Swapping residues in a minibinder against a bleomycin resistance protein

The starting design is a 64-residue minibinder that lays two helices across the strands and neighboring loops of a bleomycin resistance protein from an unclassified Leptolyngbya. However believable they look, the structures and binding effects here are all computed, not measured.

Target sequence: MIASDRPFQITALSPILSVADVERAIAFYCDYLGFTQRFLMPDTSYGIVELQGHPLHLSRPEDPSILVPAQNQSCIYIAVTGIEALWAQIEAAKPPTRVFPLSDRPWGMKEFGVIDPDGCLIRVGEAS

Starting binder sequence: SLPTYPYGGLRVDDPEVLAELIRAFRDFLDAIERYQARGGKDARELVRAHRRFRRLFERVARQN

Co-folded model of the target and the binder:
Amino acid sequence: MIASDRPFQITALSPILSVADVERAIAFYCDYLGFTQRFLMPDTSYGIVELQGHPLHLSRPEDPSILVPAQNQSCIYIAVTGIEALWAQIEAAKPPTRVFPLSDRPWGMKEFGVIDPDGCLIRVGEAS
Amino acid sequence: SLPTYPYGGLRVDDPEVLAELIRAFRDFLDAIERYQARGGKDARELVRAHRRFRRLFERVARQN
Repeated sequence: MIASDRPFQITALSPILSVADVERAIAFYCDYLGFTQRFLMPDTSYGIVELQGHPLHLSRPEDPSILVPAQNQSCIYIAVTGIEALWAQIEAAKPPTRVFPLSDRPWGMKEFGVIDPDGCLIRVGEAS
Repeated sequence: SLPTYPYGGLRVDDPEVLAELIRAFRDFLDAIERYQARGGKDARELVRAHRRFRRLFERVARQN
């Protein structure tokens, strides 16, 4: 297998989510999904949370019309191992938003989902 | 039931706009690091870098 003739190395991949309220989003990811706050702008317009070295950026747009597409189209996928343990932790935390319980999917993954306060689907999966 | 297909992303057709956005983002991340290293004192560079990045990012995001 030839995997490494590339003249570059990926050093990070970090989603940026548009949210109506950065502090509310930070609280949600930290309180219910186990993230840790790493940064918040003094004017609270931008924040960074992190879980196991994986950052997630949260931005309040200056133009609120950007939020309409984000609410309808935003999704992040988190590939894990130990998904049953993670699901048990999140279920016990009782997030106040819509939750899709852990189940087997027809594409060979076990998955659950959580909707964040701004409508972003956090989809979590592990290969079955 | 859990939605089958996630969707979202940014499209940038002009390579000069993409390069400008990437530079602004890197400058903003560097400004965050310097701000935090100084104990959160003097946010002027941070605010300028964030403003530049945010305006470019939102311009590109509106082209979805």

From the binder's first helix, Phe25 rests on target Ile16 and His57, Phe28 meets Met41 and Tyr46, and Ile32, Tyr35 and Gln36 gather around Phe39. The second helix runs from target Phe39 and Met41 past Ile16 to the stretch from Arg60 to Ile66. Each variant is compared with the best design so far, which I call the working design. Swaps always refer to binder residues.

The first variant is p.Tyr7Leu + p.Ile32Phe. Tyr7, on a binder strand, grazes target Gln73, while Ile32 sits against target Phe39. The result is a large predicted loss, and the binder can no longer be placed reliably. A phenylalanine may be too bulky at position 32, but removing Tyr7 could also disturb the fold.

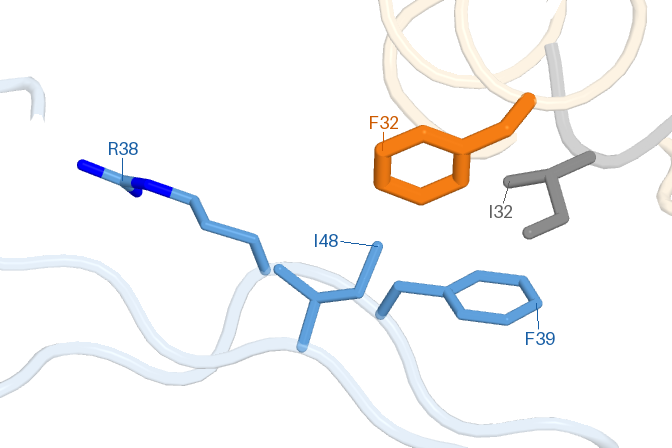
The p.Ile32Phe swap, with the old side chain in gray, the new one in orange, and target Arg38, Phe39 and Ile48 in blue. Only one of the repeated predictions is pictured each time, with dashes for its possible hydrogen bonds; the discussion ignores those that don't recur across predictions.

Next comes p.Leu2Pro + p.Gly8Leu, both in loops. Leu2 lies against target Phe100, Phe112, Leu121 and Arg123, and its backbone hydrogen-bonds to Arg105. Gly8 just brushes target Gln73. The pair gives a predicted gain and becomes the working design. The binder shifts, with Pro2 making no lasting contact and Leu8 lightly touching target Ile16. The patch under Leu2 therefore seems dispensable, though neither swap can be credited alone.

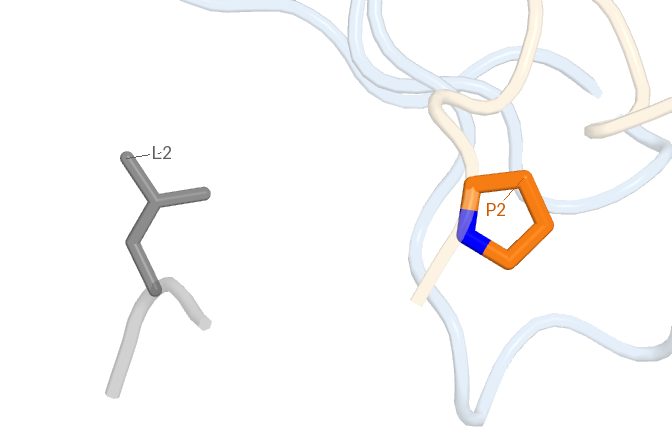
The p.Leu2Pro swap, with the old binder superimposed on the new pose.

In p.Tyr35Thr + p.Glu58Tyr, each helix takes a swap. Tyr35 leans on target Phe39, while Glu58 fits against target Pro61, Glu62 and Ile66 and hydrogen-bonds to the backbone of Glu62 and Asp63. A predicted loss follows. In a shifted pose, Tyr58 hydrogen-bonds to target Ser18 and Ser59, and binder Arg54 gains a salt bridge to Glu62. However, Thr35 lets go of the target, and binder Leu46 and Ala61 leave Pro42 and Ile66, respectively. The new bonds probably fail to repay the lost packing and the carboxylate's hold on the backbone.

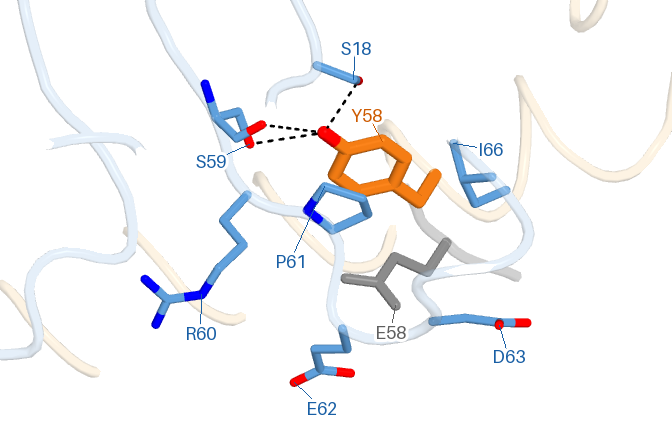
The p.Glu58Tyr swap among target Ser18, Ser59, Arg60, Pro61, Glu62, Asp63 and Ile66.

The variant p.Leu8Phe + p.Ile32Thr changes the leucine that skims target Ile16 and the isoleucine on target Phe39. It comes out as a predicted loss. Phe8 settles more fully on Ile16 and Thr32 still meets Phe39, while binder Tyr35 moves from Phe39 to Pro42 and binder Leu29 picks up His57. A smaller, polar threonine may cover the target's aromatic ring less well, although Phe8 could share the blame.

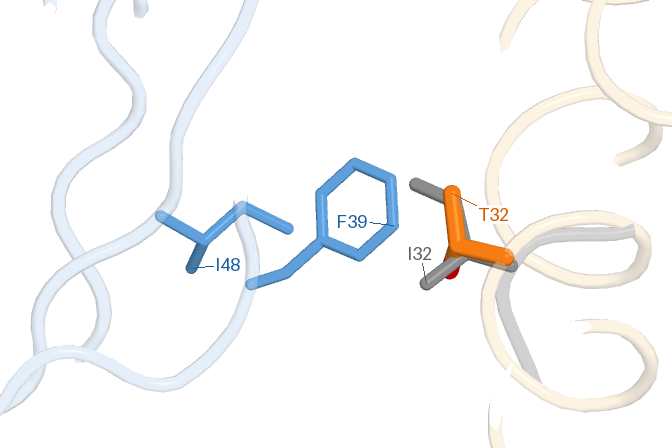
The p.Ile32Thr swap beside target Phe39 and Ile48.

At the binder's C-terminus, p.Asn64Gln lengthens a residue with no regular partner on the target. Predicted binding is essentially unchanged. Gln64 finds no partner either, as one might expect of a similar amide at a chain end, and the swap is not kept.

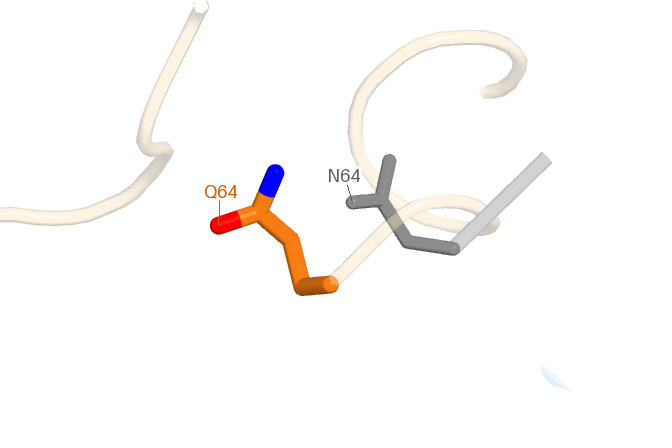
The p.Asn64Gln swap in close-up.

With p.Pro6Glu + p.Gly40Glu, acidic side chains replace a strand residue and a loop residue, neither in sustained contact with the target. This brings a predicted gain, and both swaps join the working design. Neither glutamate engages the target, so the contacts do not explain it. An effect on overall charge or local conformation is possible.

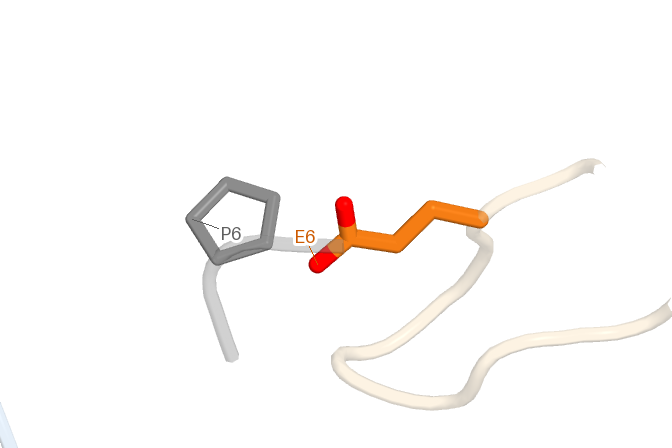
The p.Pro6Glu swap, with the old binder overlaid on the new pose.

Then there is p.Phe28Gln + p.Ala43Met. Phe28 presses on target Met41 and Tyr46, and Ala43, in a binder loop, only just reaches target Pro42. The predicted loss is large, with no dependable bound arrangement to inspect. Trading an aromatic ring for a polar amide on a hydrophobic patch is a likely cause, but the longer methionine may also interfere.

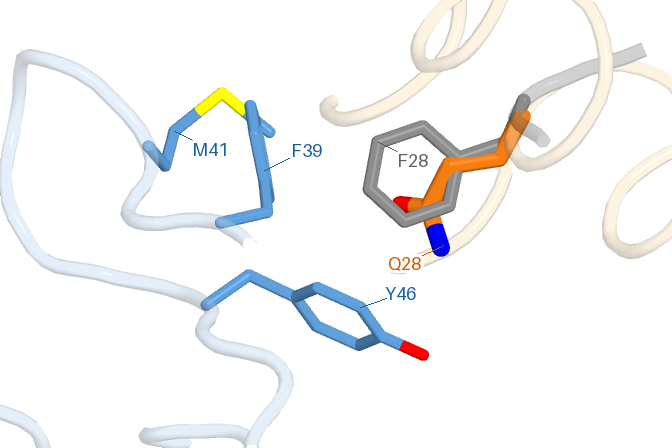
The p.Phe28Gln swap near target Phe39, Met41 and Tyr46.

The single swap p.Leu18His alters a first-helix residue that stays off the target. It produces a predicted loss. His18 stays off the target too, so I would look inside the binder, where leucine may support the helix or its packing better than the more polar histidine.

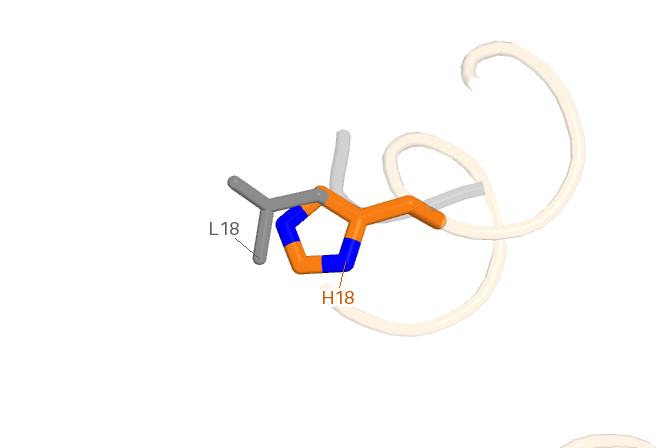
The p.Leu18His swap in close-up.

On the second helix, p.Phe57Tyr adds a hydroxyl to a ring lying on target Ile16. Here there is a predicted gain, and Tyr57 is carried forward. It keeps the Ile16 contact without any new hydrogen bond to the target, leaving the cause unclear. Perhaps the hydroxyl suits a partly exposed position.

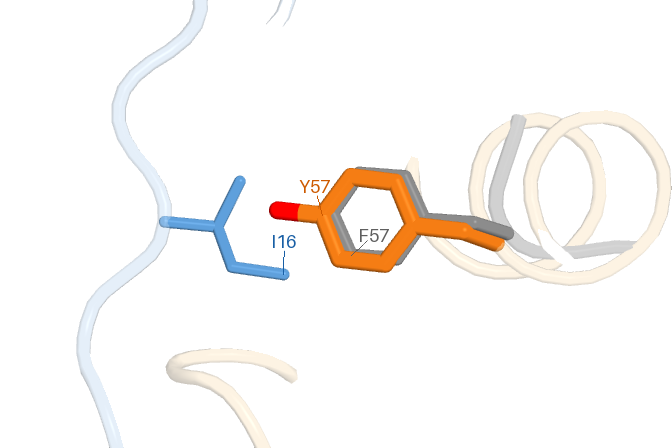
The p.Phe57Tyr swap next to target Ile16.

Further along that helix is p.Glu58Tyr + p.Arg62Pro. Glu58 holds the backbone of target Glu62 and Asp63, and binder Arg62 forms a salt bridge with Asp63. Together the swaps cause a large predicted loss. The binder moves, Tyr58 again bonds to target Ser18 and Ser59, Pro62 has no stable contact, and binder Phe53 comes off Ile16. Both polar attachments to the acidic loop are gone, and proline, lacking a backbone NH, may fray the helix as well.

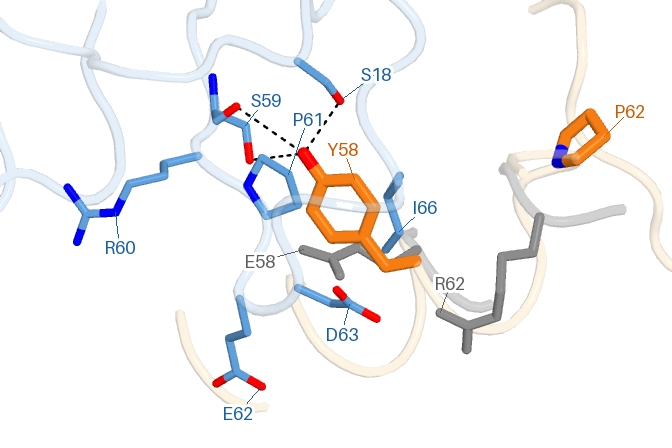
The p.Glu58Tyr + p.Arg62Pro swaps with target Ser18, Ser59 through Asp63, and Ile66.

Back in the N-terminal loop, p.Thr4Val replaces a hydroxyl with a methyl on a residue outside the interface. The prediction hardly moves. Val4 is similar in shape and likewise unengaged, and the working design retains threonine.

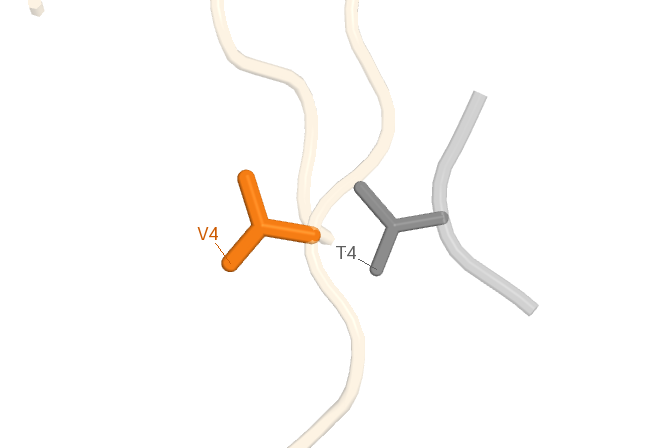
The p.Thr4Val swap in close-up.

The combination p.Thr4Val + p.Leu18His involves two residues with no persistent target contact. It shows a large predicted loss. Neither replacement gains a contact, and since Val4 alone is neutral, suspicion falls on His18.

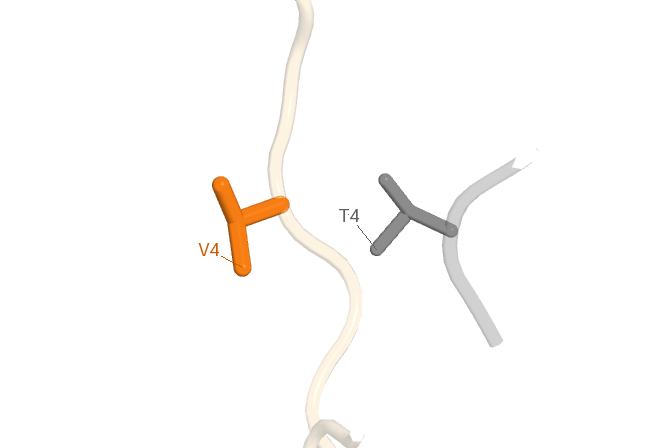
The p.Thr4Val swap, with the old binder aligned to the new pose.

Now p.Leu18His is made alone on the working design that carries Tyr57, where Leu18 still sits outside the interface. This is also a large predicted loss, so the histidine needs no help from Val4. His18 does not engage the target, but binder Phe28 gains contact with Met41 while binder Gln36 loses its packing against Phe39. These indirect changes suggest that position 18 influences how the first helix is presented.

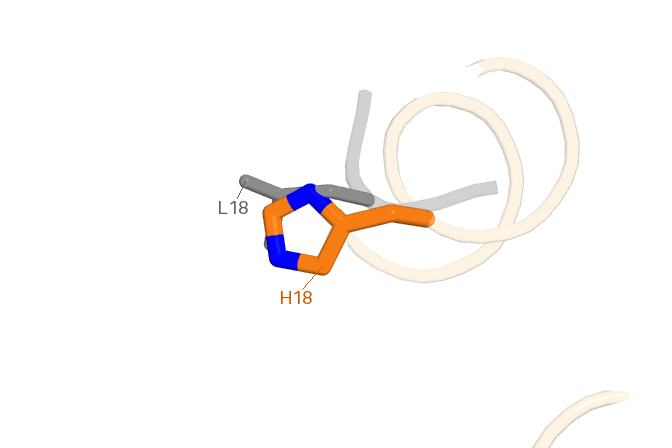
The p.Leu18His swap on the binder.

In p.Thr4Val + p.Val47Ala, the swap at the unengaged Thr4 accompanies the trimming of a second-helix valine that grazes target Met41. There is no appreciable predicted gain or loss, and neither swap is kept. Ala47 falls short of the target, which suggests that the glancing contact contributes little.

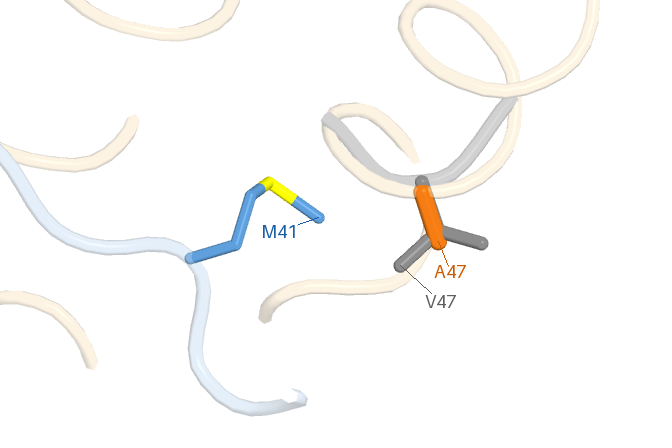
The p.Val47Ala swap near target Met41.

The variant p.Leu8Arg + p.Gln36Val changes Leu8, by now seated on target Ile16, and Gln36, which lies against target Phe39 and hydrogen-bonds to the backbone of Arg38. A large predicted loss results. Arg8 disengages, and Val36 only skims Phe39, with no side-chain amide to make the hydrogen bond. Binder Phe53 also leaves Ile16, although binder Phe28 gains Met41. Charge beside a hydrophobic patch and the missing backbone bond could each contribute.

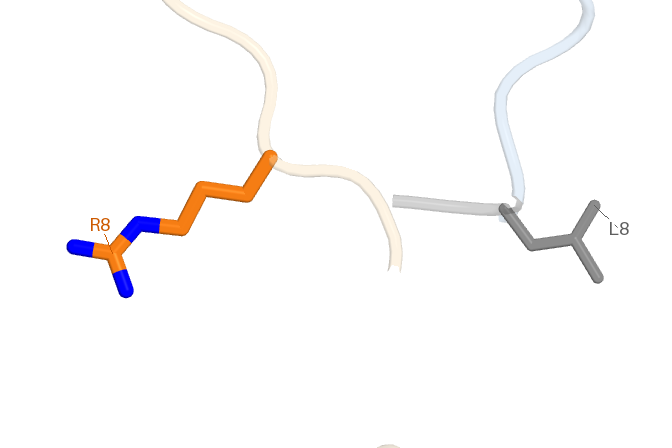
The p.Leu8Arg swap, with the old binder superimposed on the new pose.

On the first helix, p.Glu33Asp shortens an acidic residue that has no consistent target contact. Predicted binding stays about level. Asp33 keeps the charge and remains outside the interface, which probably explains the indifference, and it is not adopted.

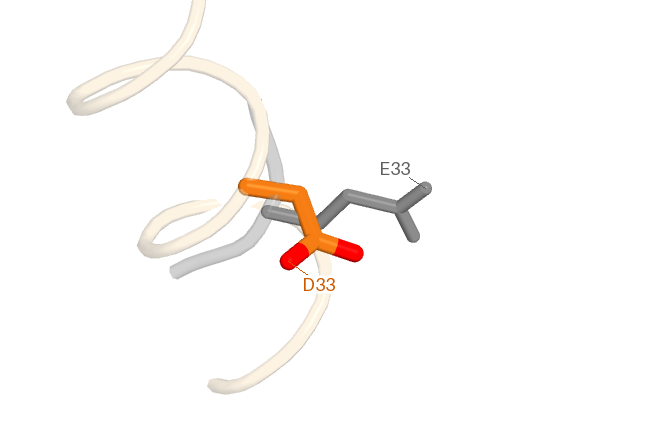
The p.Glu33Asp swap in close-up.

The best design overall carries p.Leu2Pro + p.Pro6Glu + p.Gly8Leu + p.Gly40Glu + p.Phe57Tyr. It shows a large predicted gain over the start, and its interface is modelled with confidence.

Final binder sequence: SPPTYEYLGLRVDDPEVLAELIRAFRDFLDAIERYQARGEKDARELVRAHRRFRRLYERVARQN

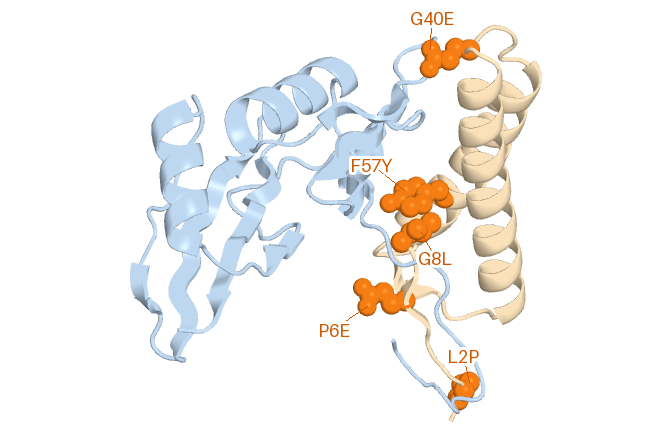
The whole final complex, with the target in pale blue, the binder in pale orange, and side chains that differ from the start as orange spheres.

For this target, the predictions favor hydrophobic cover over the strands. Around target Ile16, that means binder Leu8, Phe53 and an aromatic ring at 57, preferably tyrosine, with Phe25 on target His57. Over target Phe39, Met41 and Tyr46, it means aromatic or aliphatic side chains like binder Phe28, Ile32, Tyr35, Leu46 and His50, with an amide at 36 to reach the backbone of target Arg38.

At the target's acidic loop, the predictions favor polar partners: binder Arg54 and Arg62 pair with target Glu62 and Asp63, binder Glu58 bonds to their backbone, and the small Ala61 fits against target Ile66. The clearest thing to avoid is histidine in place of binder Leu18, even though it lies outside the interface. The predictions also disfavor phenylalanine or arginine at 8, glutamine at 28, phenylalanine or threonine at 32, threonine at 35, valine at 36, tyrosine at 58 and proline at 62, with the caution that each of those appears only alongside another swap.